Biochemist: Which surface of the target, a MarR family transcriptional regulator from Actinomycetes, does this minibinder cover?

Structural biologist: Mostly a loop bearing leucine, tryptophan and arginines, plus neighbouring basic residues. All structures and outcomes here are computed, with no lab measurement behind them.

Biochemist: The target sequence is: MPAKSPKPKKSKASHEVEVRRVYDPPEPVDGVRVLVDRLWPRGMAKGDERIAGVEWCKDVAPSSELRTWYGHEEERFGEFAERYRAELAEGAAGEALAHLRELAAGGPLTLLTSTKAVPLSHAAVLREVLGEG

The starting binder, our first baseline, is: NLAEKNKKLAQETIKDIMLDRKGYKSVEELIEDAYYSFEAMAGEKSGLTKAEAKELLKKALKEYLAQ

Folding the sequences together gives this model.
């Protein structure tokens, strides 16, 4: 079952997973911040404070084949999410997901993406997946 | 070994850029972008200078375009 509420209200648990754009200013409430894109944010130097101390978990990103097929078309999001979840069930992506679950168990976790339309992004799918575990 | 790890990372970086990003004004701009991705993943562990990493990425780009 997908996430059951339109948006979780403010969580009582410090382990809630959030998604933010990597270009937004960091907030202390973000907790551990992890970049979940395949590619480094365009135009962002490694020393930029928005990415300082951020772990780059590129292996959790969707495969190149899946990204190319999806193209961020809204009508394809449902099938994209299903296929991405299948990728997350095994292999390097599955190991990376397990790592994210460990981070989420230790406190607040914020997934960072450069994707402009966050609700149509893989990071939105990851947030749902991490909320189920 | 380290050399093979660097080569694989460069190839992966170039493939991802070529599939996901458009609008570079030059090869130099593309390689600069790729370098930041490469360095962020490999860091000092690569054992390469910026110039050496860029040459490796240029080689990966040539290989990508030849297929």
């Amino acid at each position: 079952m997908p996430a059951k509420s339109p948006k979780p209200k403010k969580s009582k648990a410090s382990h809630e997973v959030e998604v933010r754009r990597v270009y937004d200013p960091p907030e202390p409430v973000d907790g551990v911040r992890v970049l979940v894109d395949r590619l480094w944010p365009r135009g962002m130097a490694k020393g930029d404070e928005r990415i300082a101390g951020v772990e780059w978990c590129k292996d959790v990103a969707p495969s190149s084949e899946l990204r190319t097929w999806y193209g961020h078309e809204e009508e394809r999001f449902g099938e994209f999410a299903e296929r991405y979840r299948a990728e997350l069930a095994e292999g390097a992506a599955g190991e990376a997901l397990a790592h994210l679950r460990e981070l989420a168990a230790g406190g607040p976790l914020t997934l960072l993406t450069s994707t402009k339309a966050v609700p149509l992004s893989h990071a939105a799918v990851l947030r749902e997946v991490l909320g189920e575990g | 070994n380290l050399a093979e790890k660097n080569k694989k990372l460069a190839q992966e970086t170039i493939k991802d850029i070529m599939l996901d990003r458009k609008g570079y004004k030059s090869v130099e701009e593309l390689i600069e972008d790729a370098y930041y991705s490469f360095e962020a993943m490999a860091g000092e562990k690569s054992g390469l200078t910026k110039a050496e990493a860029k040459e490796l990425l240029k080689k990966a780009l040539k290989e990508y375009l030849a297929q």

Mutations are all in the binder. I17, in helix 1, grazes target L39. Is I17F likely to harm binding?

Structural biologist: No, it is predicted to be neutral. The ring rests against L39, but binder R21 loses its contacts with target L39, W40 and R42, so gain and loss may cancel.

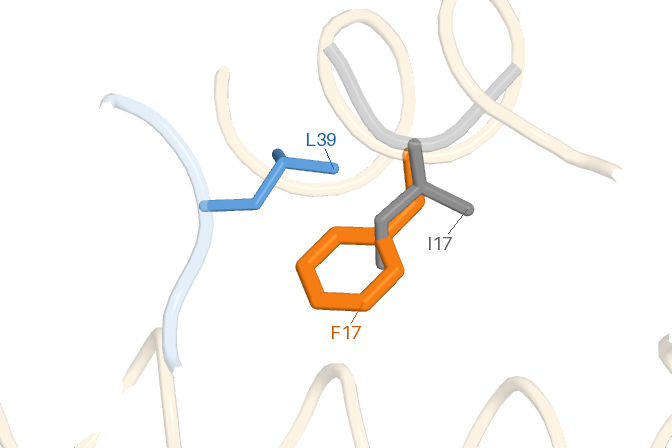
I17F beside target L39, with the old side chain gray, the new one orange and target residues blue. Only one of the repeated predictions is pictured each time, with dashes for its possible hydrogen bonds; the text counts only contacts that most of the models share.

Biochemist: Binder G43, in a loop, brushes target K46. G43A: good idea or bad?

Structural biologist: Neither, really; predicted binding holds steady. Alanine also just brushes K46, so the methyl seems to add little.

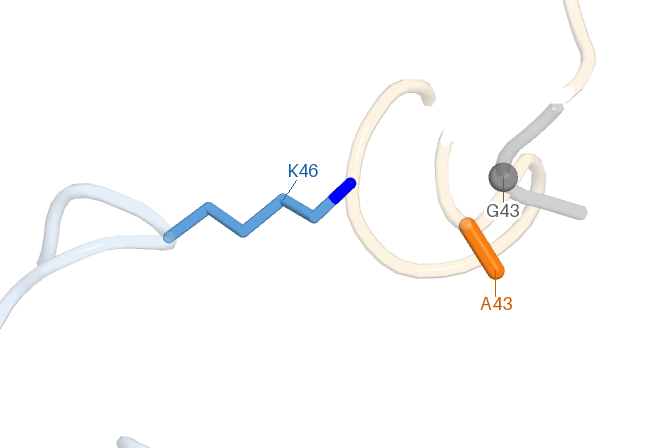
G43A beside target K46.

Biochemist: Binder loop residue R21 lies against target L39 and R42 and hydrogen-bonds to the W40 backbone. Does R21D gain or lose affinity relative to the baseline?

Structural biologist: It loses predicted affinity, and the binder can no longer be placed reliably. Aspartate lacks arginine's reach and hydrogen-bond donors. But I17F sheds those contacts harmlessly, so the charge reversal may matter too.

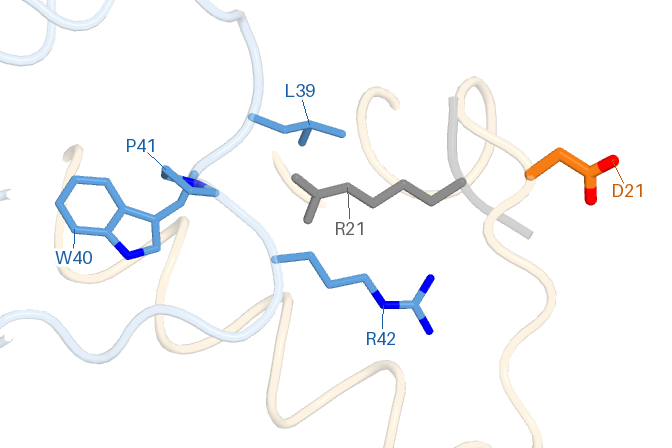
R21D laid onto the baseline pose, with target L39, W40, P41 and R42.

Biochemist: Y24, in the same binder loop, leans on target R42. Is Y24W neutral for binding?

Structural biologist: Yes, in the prediction. Tryptophan only skims R42, suggesting that close contact here is dispensable.

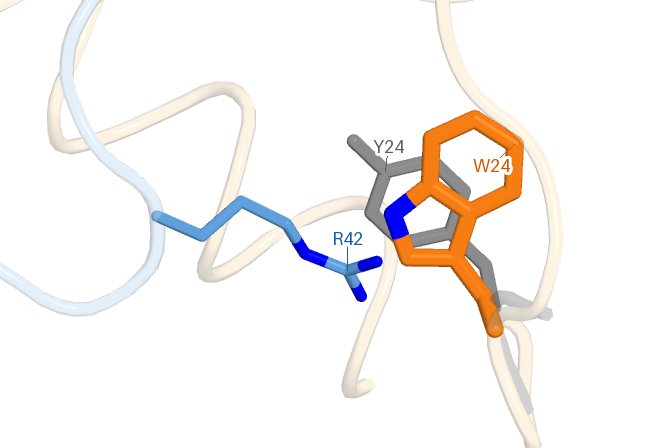
Y24W beside target R42.

Biochemist: I'm curious whether Y24F, removing the hydroxyl from that ring against R42, holds the target more firmly.

Structural biologist: No, about as firmly, as modelled. Phenylalanine keeps the contact, so the hydroxyl appears unnecessary.

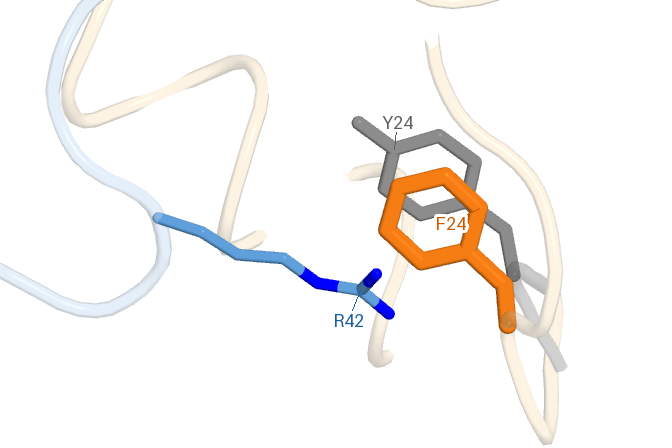
Y24F beside target R42.

Biochemist: Binder E29, in helix 2, forms a salt bridge with target R42. Is E29Q likely to hurt?

Structural biologist: No, likely neutral. Glutamine makes no lasting target contact. Perhaps water competes for the original charge pair, leaving it worth little.

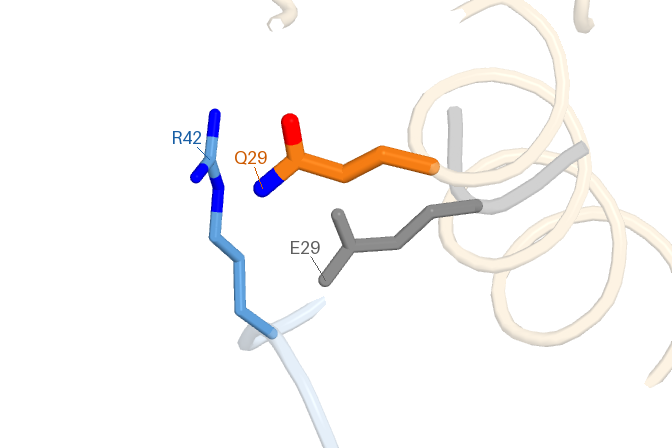
E29Q near target R42.

Biochemist: Binder K15, in helix 1, has no consistent target contact. Is K15R a good or bad idea?

Structural biologist: Neither; computed affinity stays level. Arginine just reaches target S64, apparently too lightly to matter.

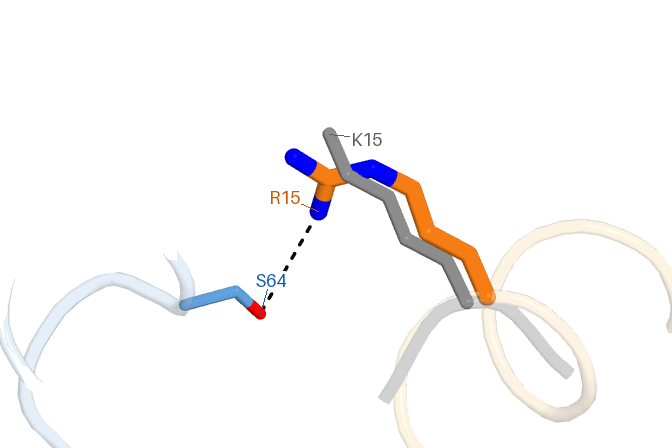
K15R near target S64.

Biochemist: Back to E29 and its bridge to target R42. Does E29S gain or lose affinity?

Structural biologist: Predicted affinity is conserved. Serine loses the contact, as glutamine does, so neither charge nor length seems essential.

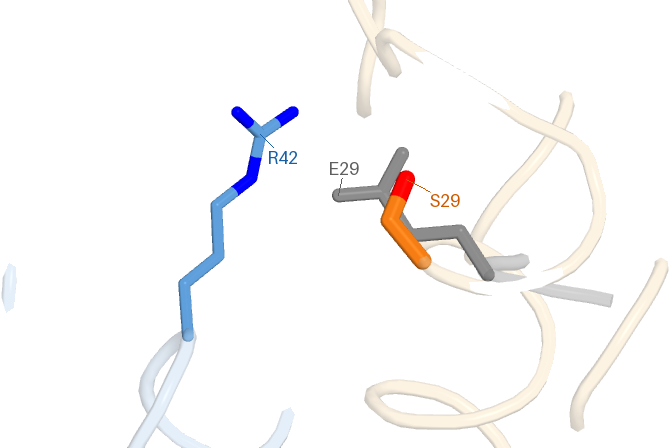
E29S near target R42.

Biochemist: Is K15L neutral, putting a hydrophobic residue where lysine has no regular partner?

Structural biologist: Yes, it is predicted neutral. Leucine finds no partner either, so this position probably lies outside the working interface.

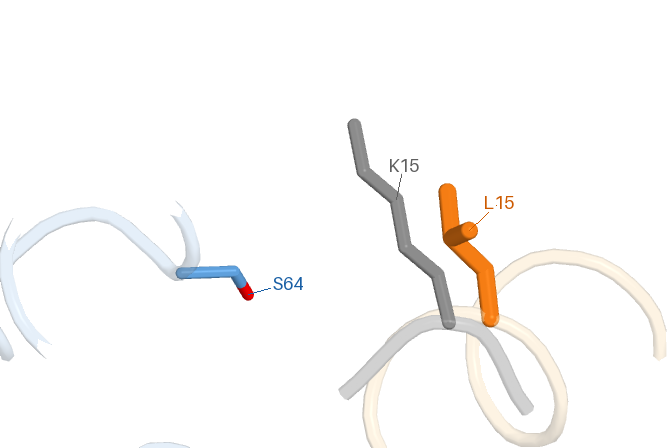
K15L with target S64.

Biochemist: Binder S37, in helix 2, hydrogen-bonds to the backbone of target W40. Does S37N give a firmer hold than the baseline?

Structural biologist: Yes, a far firmer one in the prediction. Asparagine keeps the hydrogen bond and also nestles against W40. Its larger amide plausibly fills space that serine leaves empty while still satisfying the backbone. This mutant becomes the baseline.

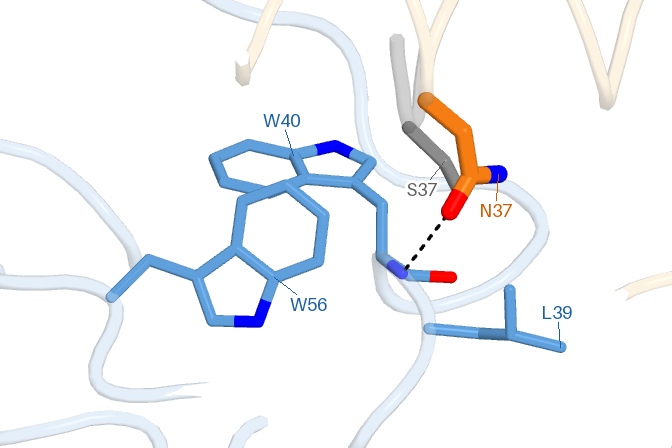
S37N with target L39, W40 and W56.

Biochemist: Binder E39, in helix 2, lightly touches target K46. Is E39R likely to be harmful?

Structural biologist: Yes, likely harmful. Arginine puts a positive charge near K46, and binder D16 loses its salt bridge with target R38. Repulsion is a reasonable suspect. We keep glutamate.

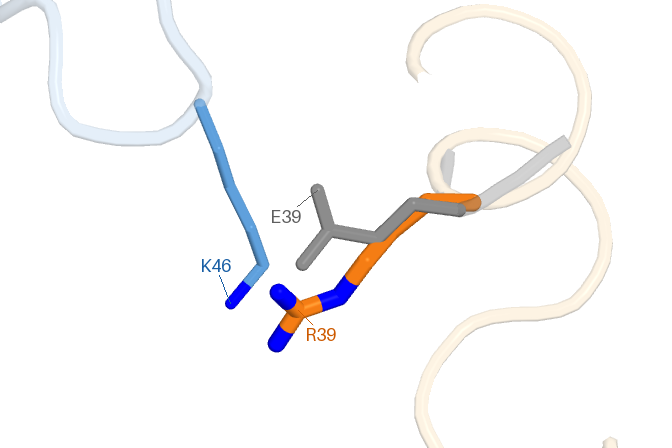
E39R beside target K46.

Biochemist: In this baseline, binder I17 sits against target L39. I17L: good or bad?

Structural biologist: Neither; modelled binding is about the same. Leucine maintains the contact, and with phenylalanine tolerated earlier, the exact hydrophobic shape seems unimportant.

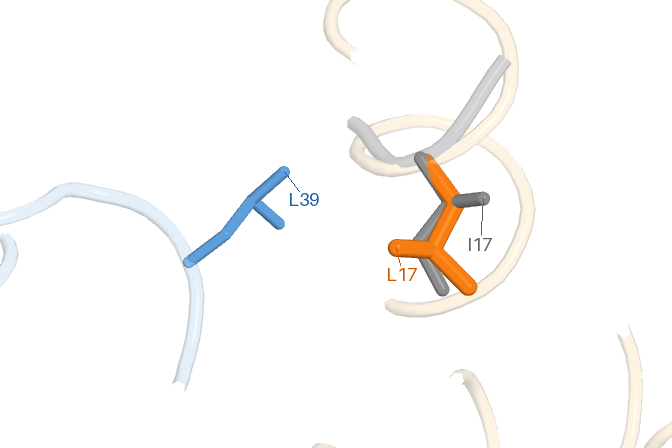
I17L beside target L39.

Biochemist: Binder M41, in helix 2, rests against target W56 and K58. Does M41E gain or lose affinity?

Structural biologist: It gains predicted affinity. Glutamate forms a salt bridge with K58, while the W56 contact goes, as does a bridge from binder D16 to K58. The lysine may be better served by an acid at this position. M41E joins S37N in the baseline.

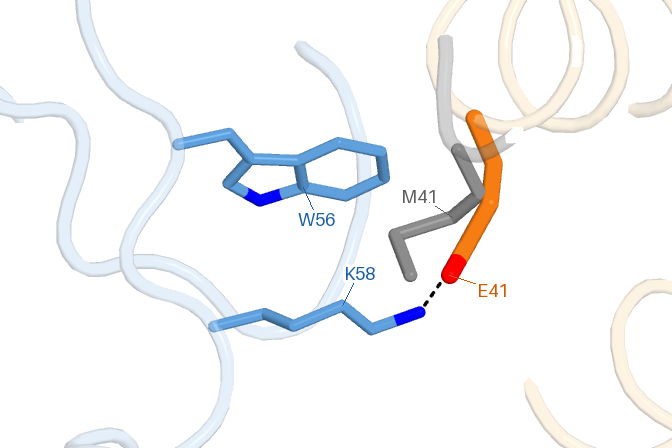
M41E with target W56 and K58.

Biochemist: Binder E32, also in helix 2, makes no persistent target contact. Is E32Q neutral?

Structural biologist: No, it is predicted to be beneficial. Glutamine doesn't engage the target either, but a backbone hydrogen bond appears between binder K22 and target R42. The effect may be indirect, through the binder's loop, though the contacts don't show how. E32Q is carried forward too.

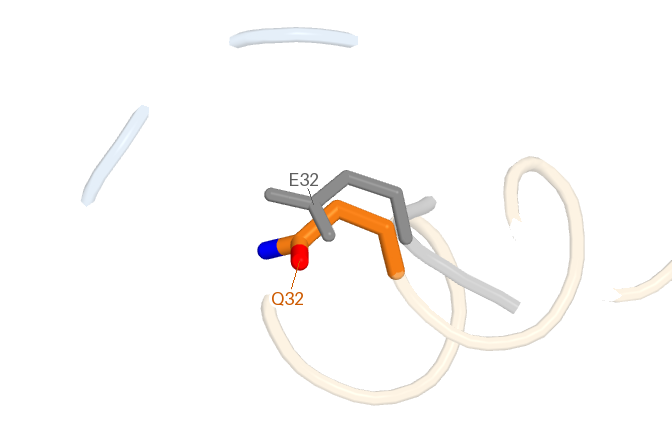
E32Q, with no target residue close enough to draw.

Biochemist: Binder E39 now lies against target K46. Does E39D, shorter but still acidic, hold the target more firmly?

Structural biologist: No, far less firmly, by prediction. The binder adopts a different pose, with aspartate pairing with target K116. Charge alone evidently doesn't preserve the original arrangement; glutamate's reach may be needed.

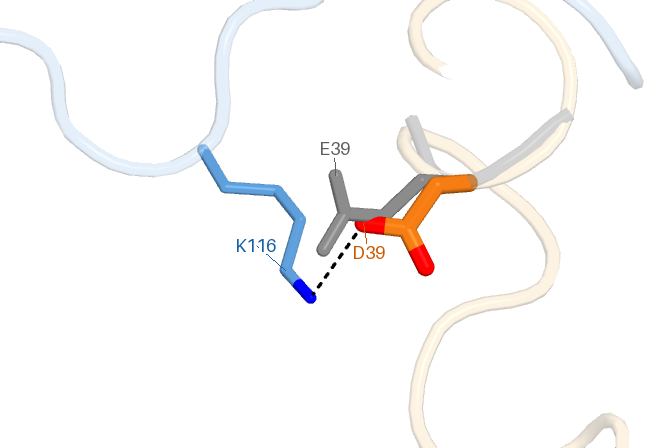
E39D with target K116, the baseline binder laid onto the new pose.

Biochemist: And E39V, replacing that same glutamate against K46: likely harmful?

Structural biologist: Yes, predicted binding weakens. Valine only grazes K46. Taken with arginine and aspartate, this suggests the site needs both length and negative charge. The baseline stands.

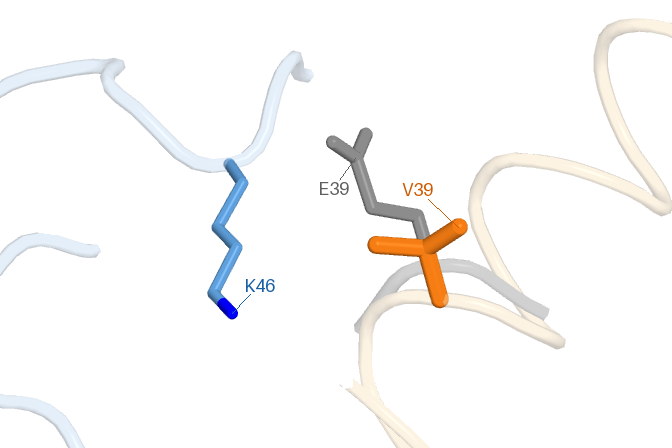
E39V beside target K46.

Biochemist: Which design comes out best overall?

Structural biologist: E32Q/S37N/M41E, with a confidently modelled interface and predicted binding far better than the start. Its sequence is: NLAEKNKKLAQETIKDIMLDRKGYKSVEELIQDAYYNFEAEAGEKSGLTKAEAKELLKKALKEYLAQ

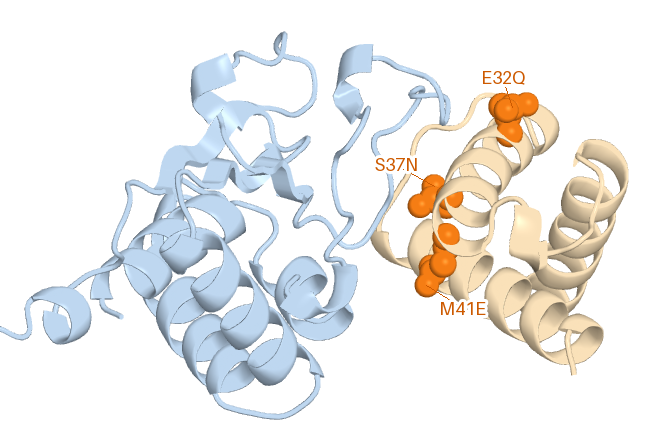
The final complex, target pale blue and binder pale orange, with side chains that differ from the start as orange spheres.

Biochemist: So what does this target want from a binder?

Structural biologist: The predictions favor asparagine at binder position 37, both hydrogen-bonding to the backbone of target W40 and fitting against that residue. They favor glutamates at 39 and 41, facing target K46 and K58, arginine at 21 along target L39 to R42, and neutral glutamine at 32, away from direct contact.

Binder D16, I17 and D20 cover target L39, Y36 lies along target G43 to A45, and A40 meets target W40 and W56. Of these, only 17 is varied here, and it accepts other hydrophobic residues. Binder positions 15, 24, 29 and 43 tolerate the substitutions tried, so even a salt bridge can be expendable. The predictions argue against aspartate at 21, and against shortening glutamate 39 or reversing its charge.